Editing a nanobody against a DUF6881 protein

The target is a DUF6881 domain-containing protein from Gammaproteobacteria, and the sequence used here may cover just one domain.

Target sequence: MQYLKIKWLHEFEDEPVLIYSELTDDRSEIRKVEVFPNGDYGYAYDGGIKGTTQLSETPLPTEQEIASDPQFEPRVIAKEEFNGVWEKAVSS

Starting nanobody, 121 residues: EVQLVESGGGVVQPGGSLRLSCAASGFTFSYYVMYWYRQAAGIERELIARISRAGSANYVDSVKGRFTISRDNSENTMYLQMNSLRAEDTGLYYCAKDLYPDFPSLGNLIWGQGTLVTVSS

Here is the predicted structure of the unmutated complex.
Amino acid sequence: MQYLKIKWLHEFEDEPVLIYSELTDDRSEIRKVEVFPNGDYGYAYDGGIKGTTQLSETPLPTEQEIASDPQFEPRVIAKEEFNGVWEKAVSS
Amino acid sequence: EVQLVESGGGVVQPGGSLRLSCAASGFTFSYYVMYWYRQAAGIERELIARISRAGSANYVDSVKGRFTISRDNSENTMYLQMNSLRAEDTGLYYCAKDLYPDFPSLGNLIWGQGTLVTVSS
């Protein structure tokens, strides 16, 4: 399992500014949290979704590929950081 | 297989209007931010409008107030309403799809074949 926090730099009002992903070893996404500019959360897992947030249908590109576009700033995070934001998202 | 098919291009006089359509298939249309680009002769393709998954639209300054992007997720179709057309709007108009639904603009876009718009008197 690998955990990512991806900052997305943009001026849209209805796209996430933070994307948190829980990935299997083959980079399949099994949980996701999106944080929107207004502070709202979206989330997704195989049991359901909230809002427009949806699990990726394909494995995620590598952190190097994501960072090749400067609008994205990926960072590997600890499981505990992901679980903290997950609990906030699902309880909101 | 992913397909994007543009239609609605043609010849119009300055000040006229056209409505372009982009019919999409082979992917879950509602998961993607969608784009209109145009290309004039001898110039690189330029982004002119994008529409979020929820339908929020953004435009480059040269088309604001004249062009309207919209989408119908139940018909897997995106539209571009072009009003007050000018000679500089002449070009090949493409719809485009991101490679990754989670990372808009990351990597190469998937393109349609384009539809030609000619604005001349």
């Amino acid at each position: 399992m690998q955990y990512l926090k991806i900052k997305w730099l943009h001026e849209f009002e209805d796209e996430p500014v933070l994307i948190y992903s829980e990935l299997t070893d083959d980079r399949s996404e099994i949980r996701k949290v999106e944080v929107f500019p207004n502070g709202d959360y979206g989330y997704a897992y195989d049991g359901g979704i909230k809002g427009t947030t949806q699990l990726s249908e394909t494995p995620l590109p590598t952190e190097q590929e994501i960072a090749s576009d400067p609008q994205f700033e990926p960072r590997v995070i600890a499981k505990e950081e992901f679980n903290g934001v997950w609990e906030k998202a699902v309880s909101s | 297989e992913v397909q994007l098919v543009e239609s609605g291009g043609g010849v119009v006089q300055p000040g006229g209007s056209l409505r372009l359509s982009c019919a999409a298939s082979g992917f879950t249309f509602s998961y993607y931010v969608m784009y209109w680009y145009r290309q004039a002769a001898g110039i690189e393709r330029e982004l002119i409008a994008r529409i979020s998954r929820a339908g929020s639209a953004n435009y480059v300054d040269s088309v604001k107030g004249r062009f309207t992007i919209s989408r119908d997720n139940s018909e897997n179709t995106m539209y571009l309403q072009m009003n007050s057309l000018r000679a500089e709007d002449t070009g090949l108009y493409y719809c485009a799809k991101d490679l990754y639904p989670d990372f808009p603009s990351l990597g190469n876009l998937i393109w349609g074949q384009g539809t030609l718009v000619t604005v001349s008197s």

The target's site combines hydrophobic residues on its strands (I6, W8, I19, F72) with the charged strand residues K32 and E34. Loops contribute F12, D14, E15, Q54, E57, L60, P61, D69 and Q71, and a helix adds I66.

Every structure and binding outcome here is computed, with no experiment behind it. Numbering runs sequentially along each chain and follows no antibody scheme. Each round makes replacements in the parent sequence, meaning the best design so far.

1. Y35I replaces a tyrosine in the binder's CDR1 that has no lasting contact with the target. Which is expected to bind more tightly, variant or parent? Prediction: the variant, so Y35I is carried forward. I35 makes no lasting contact either, but binder V33 now rests against target E15 and binder R50 hydrogen-bonds to target Q71, while binder L106 leaves target I66. The smaller side chain may let its neighbours settle differently.

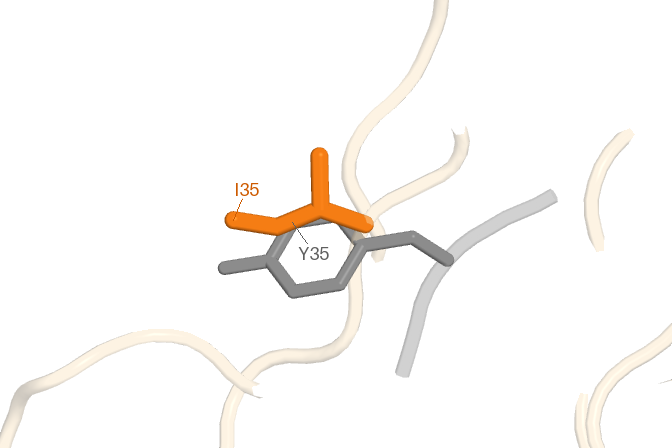
Y35I, with no target residue near enough to draw; close-ups show old side chains in gray, new ones in orange and target residues in blue. In every panel, a dashed line is a polar contact in that particular model; the text follows the consensus of the predictions, so the two can differ.

2. R53S/D102H alters CDR2 and CDR3. Binder R53 forms salt bridges with target E15 and E34 and a hydrogen bond to the T52 backbone, while binder D102 hydrogen-bonds to target S56. How does recognition change? Prediction: it worsens sharply. S53 hydrogen-bonds to E15, but both salt bridges vanish, and H102 finds no stable partner. Losing a positive charge between two glutamates is a likely cost, though either replacement could contribute.

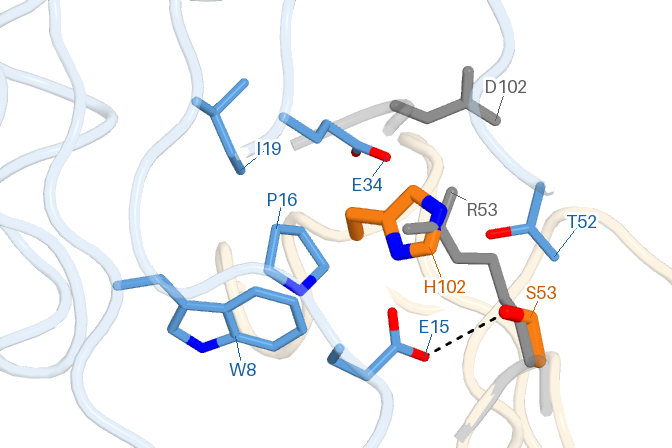
R53S/D102H, with the old binder laid onto the new pose, near target E15, E34 and T52.

3. D98N neutralises a CDR3 aspartate that only grazes target Q71. Does the variant bind more tightly? Prediction: no, binding is essentially unchanged, and the parent stays. N98 has no consistent contact, while binder L106 gains contact with target E65 and I66. The charge seems to matter little in this parent.

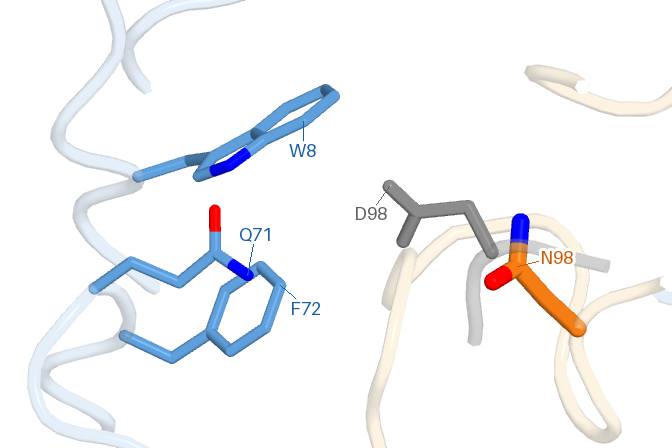
D98N beside target W8, Q71 and F72.

4. G107E puts an acid in place of a CDR3 glycine with no regular target partner. Is binding up, down or flat? Prediction: flat, so G107 remains. Binder L99 now meets target F72, but E107 does not engage the target, which may be why it is tolerated.

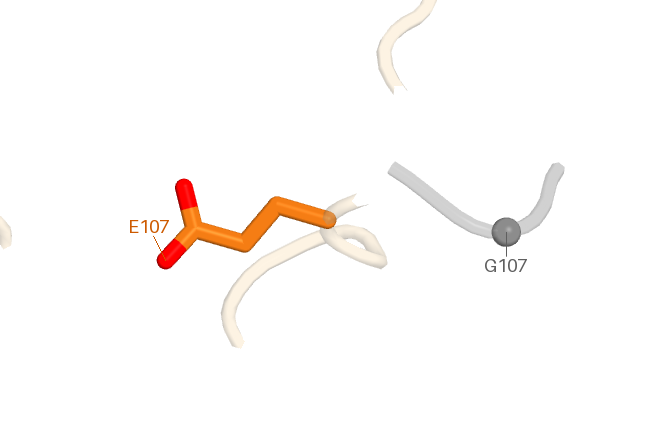
G107E, with the old binder laid onto the new pose and no target residue in drawing range.

5. S56N enlarges the binder's CDR2 serine that hydrogen-bonds to target D14. Is affinity gained or lost? Prediction: a great deal is lost. N56 keeps a hydrogen bond to D14 and also presses against it, so the contacts alone do not explain the drop. Perhaps only a short side chain fits comfortably.

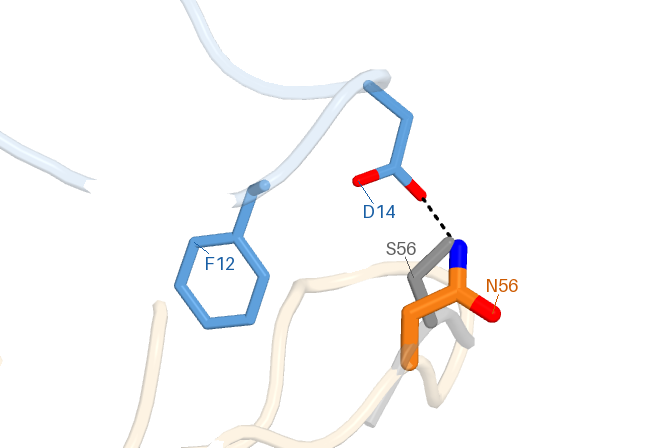
S56N beside target F12 and D14.

6. F103I replaces the CDR3 ring nestled among target I6, L60, P61, I66 and F72. Does the variant outperform the parent? Prediction: no, it underperforms. Of those partners, I103 holds only L60. Isoleucine is hydrophobic too, but probably lacks the reach to span this patch.

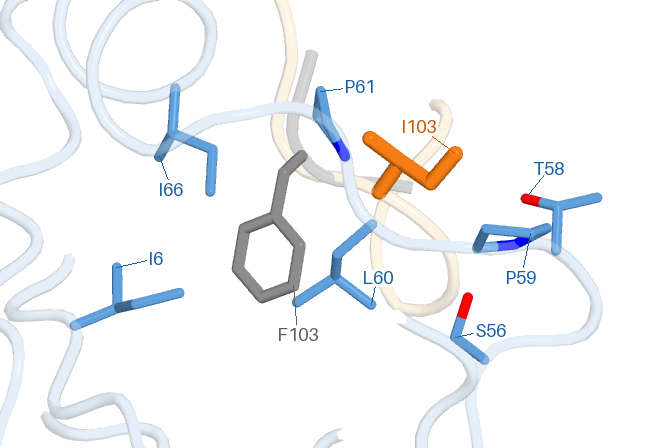
F103I among target I6, L60, P61 and I66.

7. S56R offers target D14 a positive charge in place of the binder serine's hydrogen bond. Which binds more tightly, variant or parent? Prediction: the parent, by a wide margin. R56 does form a salt bridge with D14, but the nanobody shifts. Binder V33 loses target F12 and E15, and binder R50 loses its bond to target Q71. Making room for the long side chain appears to cost more than the charge pair returns.

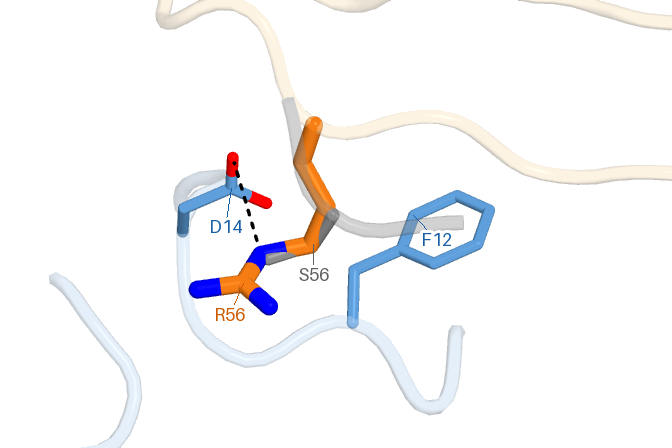
S56R beside target F12 and D14.

8. T28R replaces a CDR1 threonine that hydrogen-bonds to target E57. What happens to recognition? Prediction: it is about the same, and T28 stays. R28 lies against E57 and forms a salt bridge, while binder V33 loses contact with target E15. The changes may offset each other, or either polar partner may serve E57 equally well.

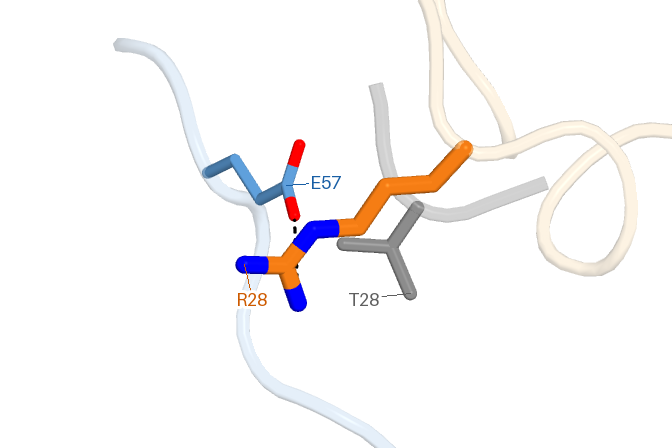
T28R beside target E57.

9. F103N/S105G changes two CDR3 residues: the phenylalanine in the target's hydrophobic patch and a serine that brushes target E65 and D69. Is binding tighter? Prediction: no, it is weaker. N103 and G105 only skim the surface, although binder P104 picks up target I66. Loss of the ring is a plausible cause given round 6, but the glycine's share is unknown.

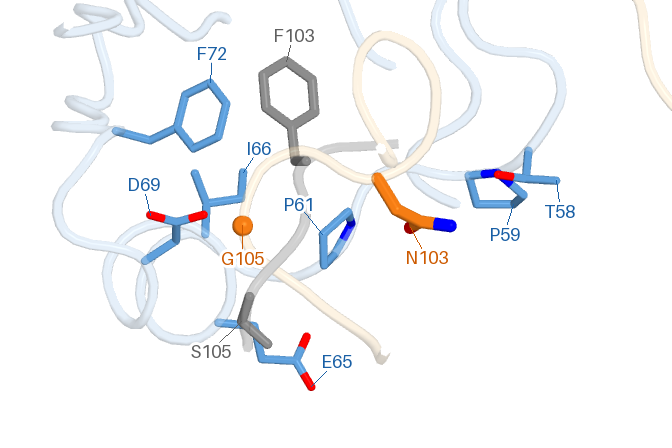
F103N/S105G near target P61, E65, I66, D69 and F72.

10. R53F/Y100F replaces the binder arginine paired with target E15 and E34, along with a CDR3 tyrosine that lies against target W8, I19 and F72 and hydrogen-bonds to E34. Up, down or flat? Prediction: far down. No reliable pose emerges, so new contacts cannot be read. Both replacements remove polar partners of E34, which may leave that acid poorly satisfied.

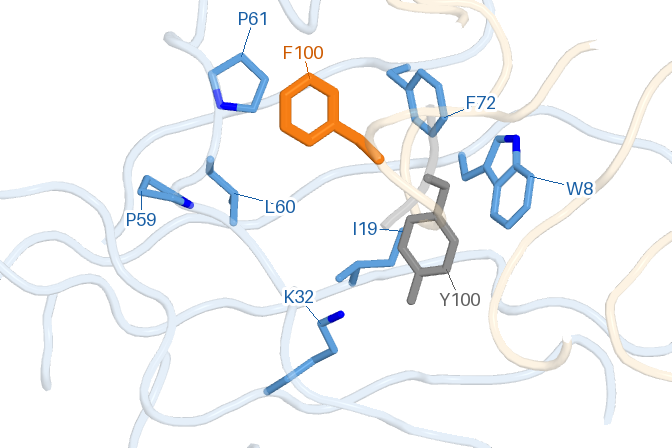
Y100F, with the variant laid onto the earlier pose, near target W8, I19, K32 and F72.

11. L99G/L106N replaces two CDR3 leucines, neither in sustained contact with the target. Does the variant gain or lose affinity? Prediction: it gains, and both replacements join Y35I in the parent sequence. The new residues make no sustained contact either, but binder D98 now hydrogen-bonds to target Q71, despite approaching the like-charged target D69. The loop may adopt a more suitable shape, though neither replacement can be credited alone.

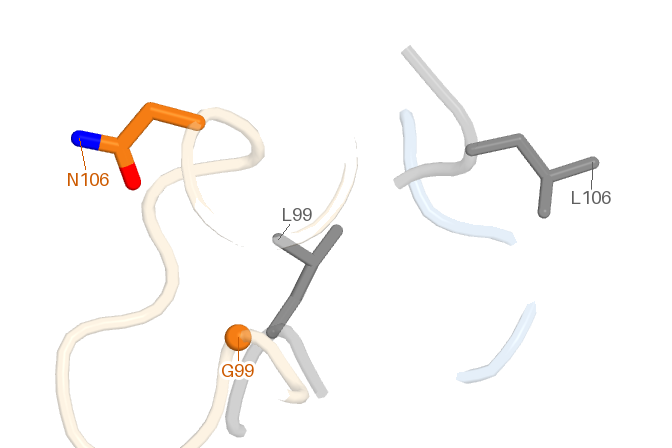
L99G/L106N, with the old binder laid onto the new pose and no target residue close enough to show.

12. R50I replaces the CDR2 arginine that leans on target F12 and hydrogen-bonds to Q71. Which is the tighter binder? Prediction: the parent. I50 still meets F12, and binder A54 gains target D14. However, binder positions 50 and 98 both lose their bonds to Q71, and binder V33 loses F12. Arginine seems to do two jobs here, and isoleucine can manage only the nonpolar one.

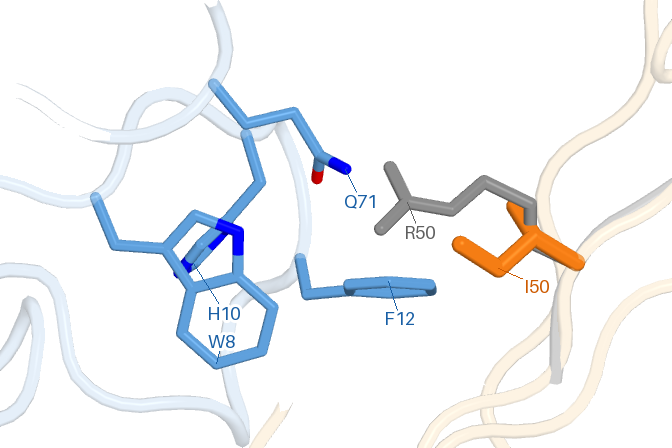
R50I near target W8, H10, F12 and Q71.

13. D102N removes the charge from a CDR3 residue now in light contact with target S56, T58 and P61. How does recognition respond? Prediction: it worsens. N102 hydrogen-bonds to target S56 and the E57 backbone, but binder Y100 loses its hydrogen bond to target K32. The acid forms a salt bridge with K32 in the starting design, so it may still help by attracting that lysine.

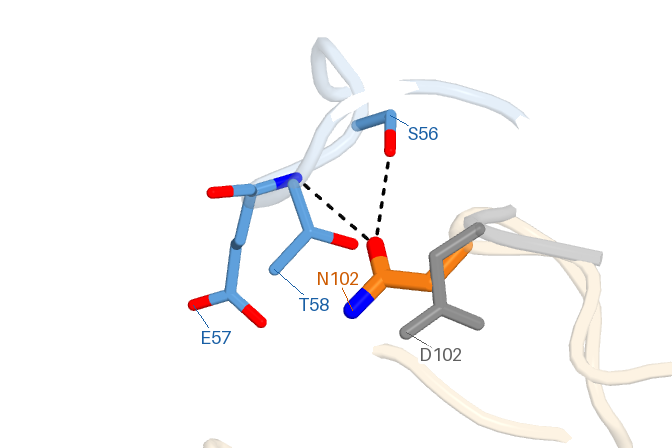
D102N beside target S56, E57 and T58.

14. N58D adds a negative charge where CDR2 rests on target F12. Does it beat the parent? Prediction: no, it does worse. D58 keeps the F12 contact, so the contacts offer no explanation. Repulsion from the acidic E11, D14 and E15 on that target loop is one possibility.

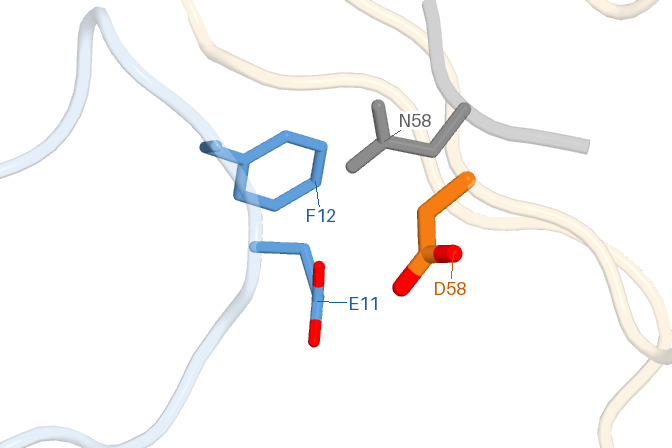
N58D beside target E11 and F12.

15. A57R/F103M replaces a CDR2 alanine at the edge of target F12 and the binder ring that contacts target I6, L60, P61, I66 and F72. Does binding tighten? Prediction: no, it is much weaker. M103 reaches the same partners, and R57 only grazes F12. Elsewhere, binder T28 and V33 lose target E57 and W8 respectively, while binder A54 and Y100 gain target D14 and P16. Methionine may fill the patch less well, or arginine may disturb CDR2; this round cannot separate the two.

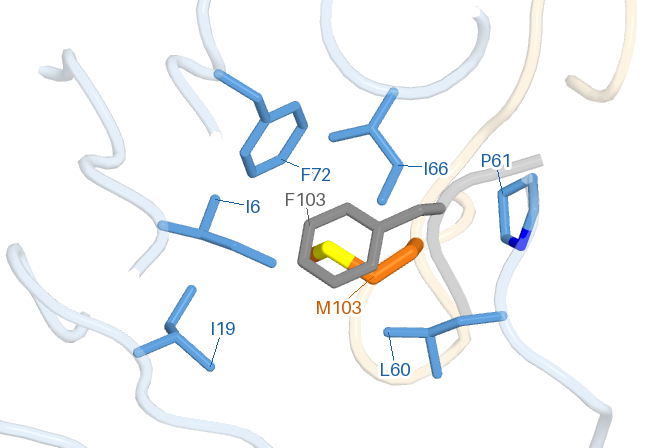
F103M among target I6, I19, L60, P61, I66 and F72.

16. P104Y replaces a CDR3 proline in glancing contact with target P61. Does binding go up, go down or stay flat? Prediction: up, and P104Y enters the parent sequence. Y104 has no persistent target partner, so direct contacts do not account for the gain. Releasing proline's backbone constraint might help the neighbouring F103 seat itself.

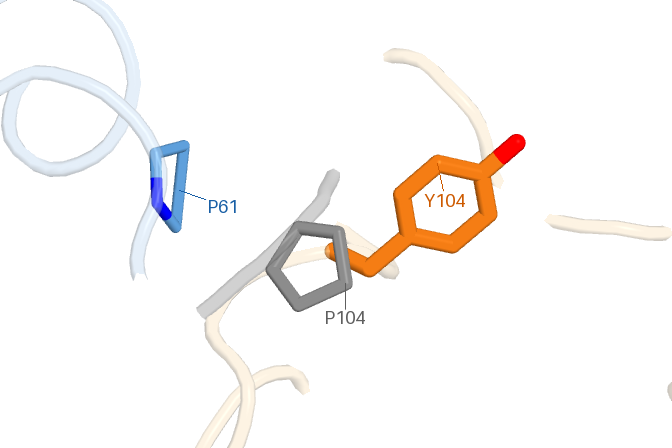
P104Y near target P61.

17. S56Y/D98K replaces the binder serine bonded to target D14 and the binder aspartate that bonds to target Q71 close to D69. Is affinity gained or lost? Prediction: it falls steeply. K98 forms a salt bridge with D69 but gives up Q71, and Y56 touches D14 without a hydrogen bond. Binder Y100 loses packing against target K32 and F72 while gaining P16, and binder N108 bonds to target E65. Bulk at position 56 is a reasonable suspect after rounds 5 and 7, though D98K may add to the loss.

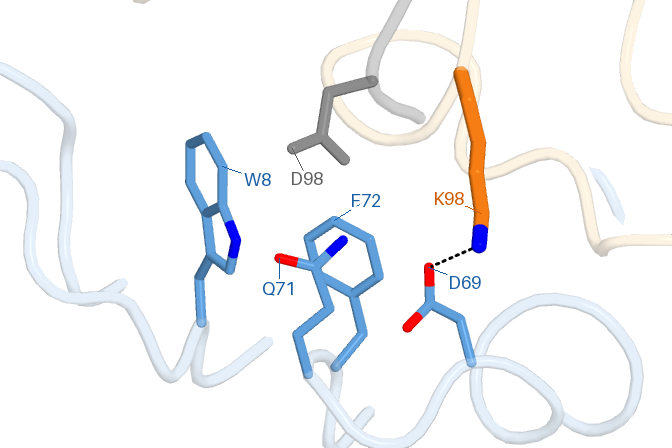
D98K near target W8, D69, Q71 and F72.

18. A57T enlarges the CDR2 alanine that just reaches target F12. Does it outperform the parent? Prediction: no, they perform alike, and A57 is kept. T57 is equally peripheral, and binder A54 gains contact with target D14. There seems to be room for a modestly larger residue, with little to gain from it.

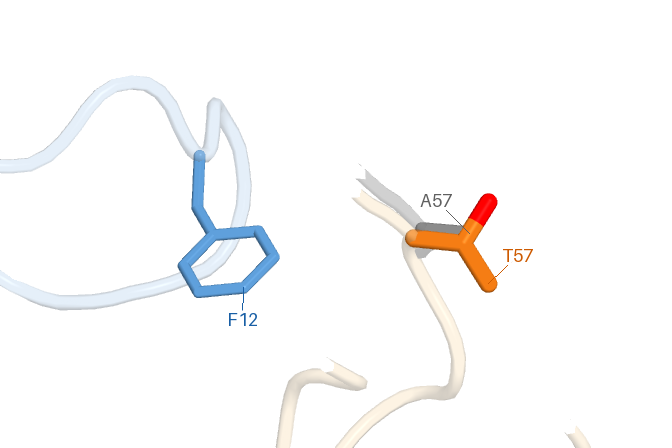
A57T beside target F12.

The best design overall is Y35I/L99G/P104Y/L106N. Its modelled interface is confident, and it is predicted to bind far better than the starting nanobody.

Final sequence: EVQLVESGGGVVQPGGSLRLSCAASGFTFSYYVMIWYRQAAGIERELIARISRAGSANYVDSVKGRFTISRDNSENTMYLQMNSLRAEDTGLYYCAKDGYPDFYSNGNLIWGQGTLVTVSS

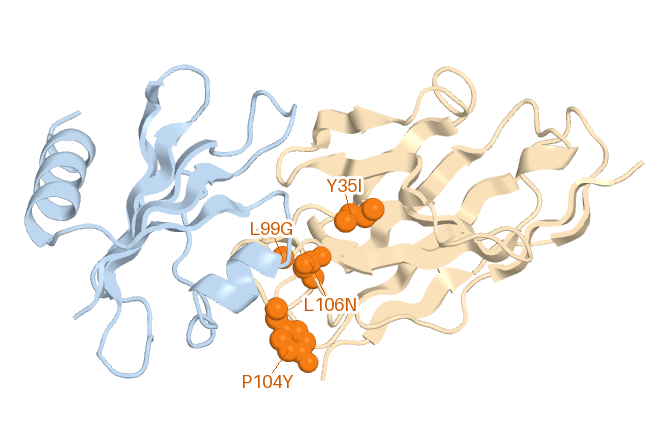
The final complex, with the target pale blue, the binder pale orange and side chains that differ from the start as orange spheres.

For this target, the predictions favor two aromatic anchors in CDR3. Binder F103 spans target I6, L60, P61, I66 and F72. Binder Y100 lies against target W8, I19 and F72 while hydrogen-bonding to K32 and E34, although no round changes it alone.

Around those anchors, they favor a small serine at binder 56 for target D14, an arginine at 50 for F12 and Q71, a neutral asparagine at 58 and an aspartate at 102. Binder R53 also looks worth keeping for target E15 and E34, on the evidence of paired replacements. At binder 28, either threonine or arginine serves target E57.

The modelled results argue against enlarging binder 56, removing the ring at 103, or assuming that a new salt bridge will improve binding. All the predicted gains come from replacements with no steady target contact of their own, at 35, at 104, and at 99 and 106 together. The favored approach is to keep the contacting side chains and adjust the residues that may position them.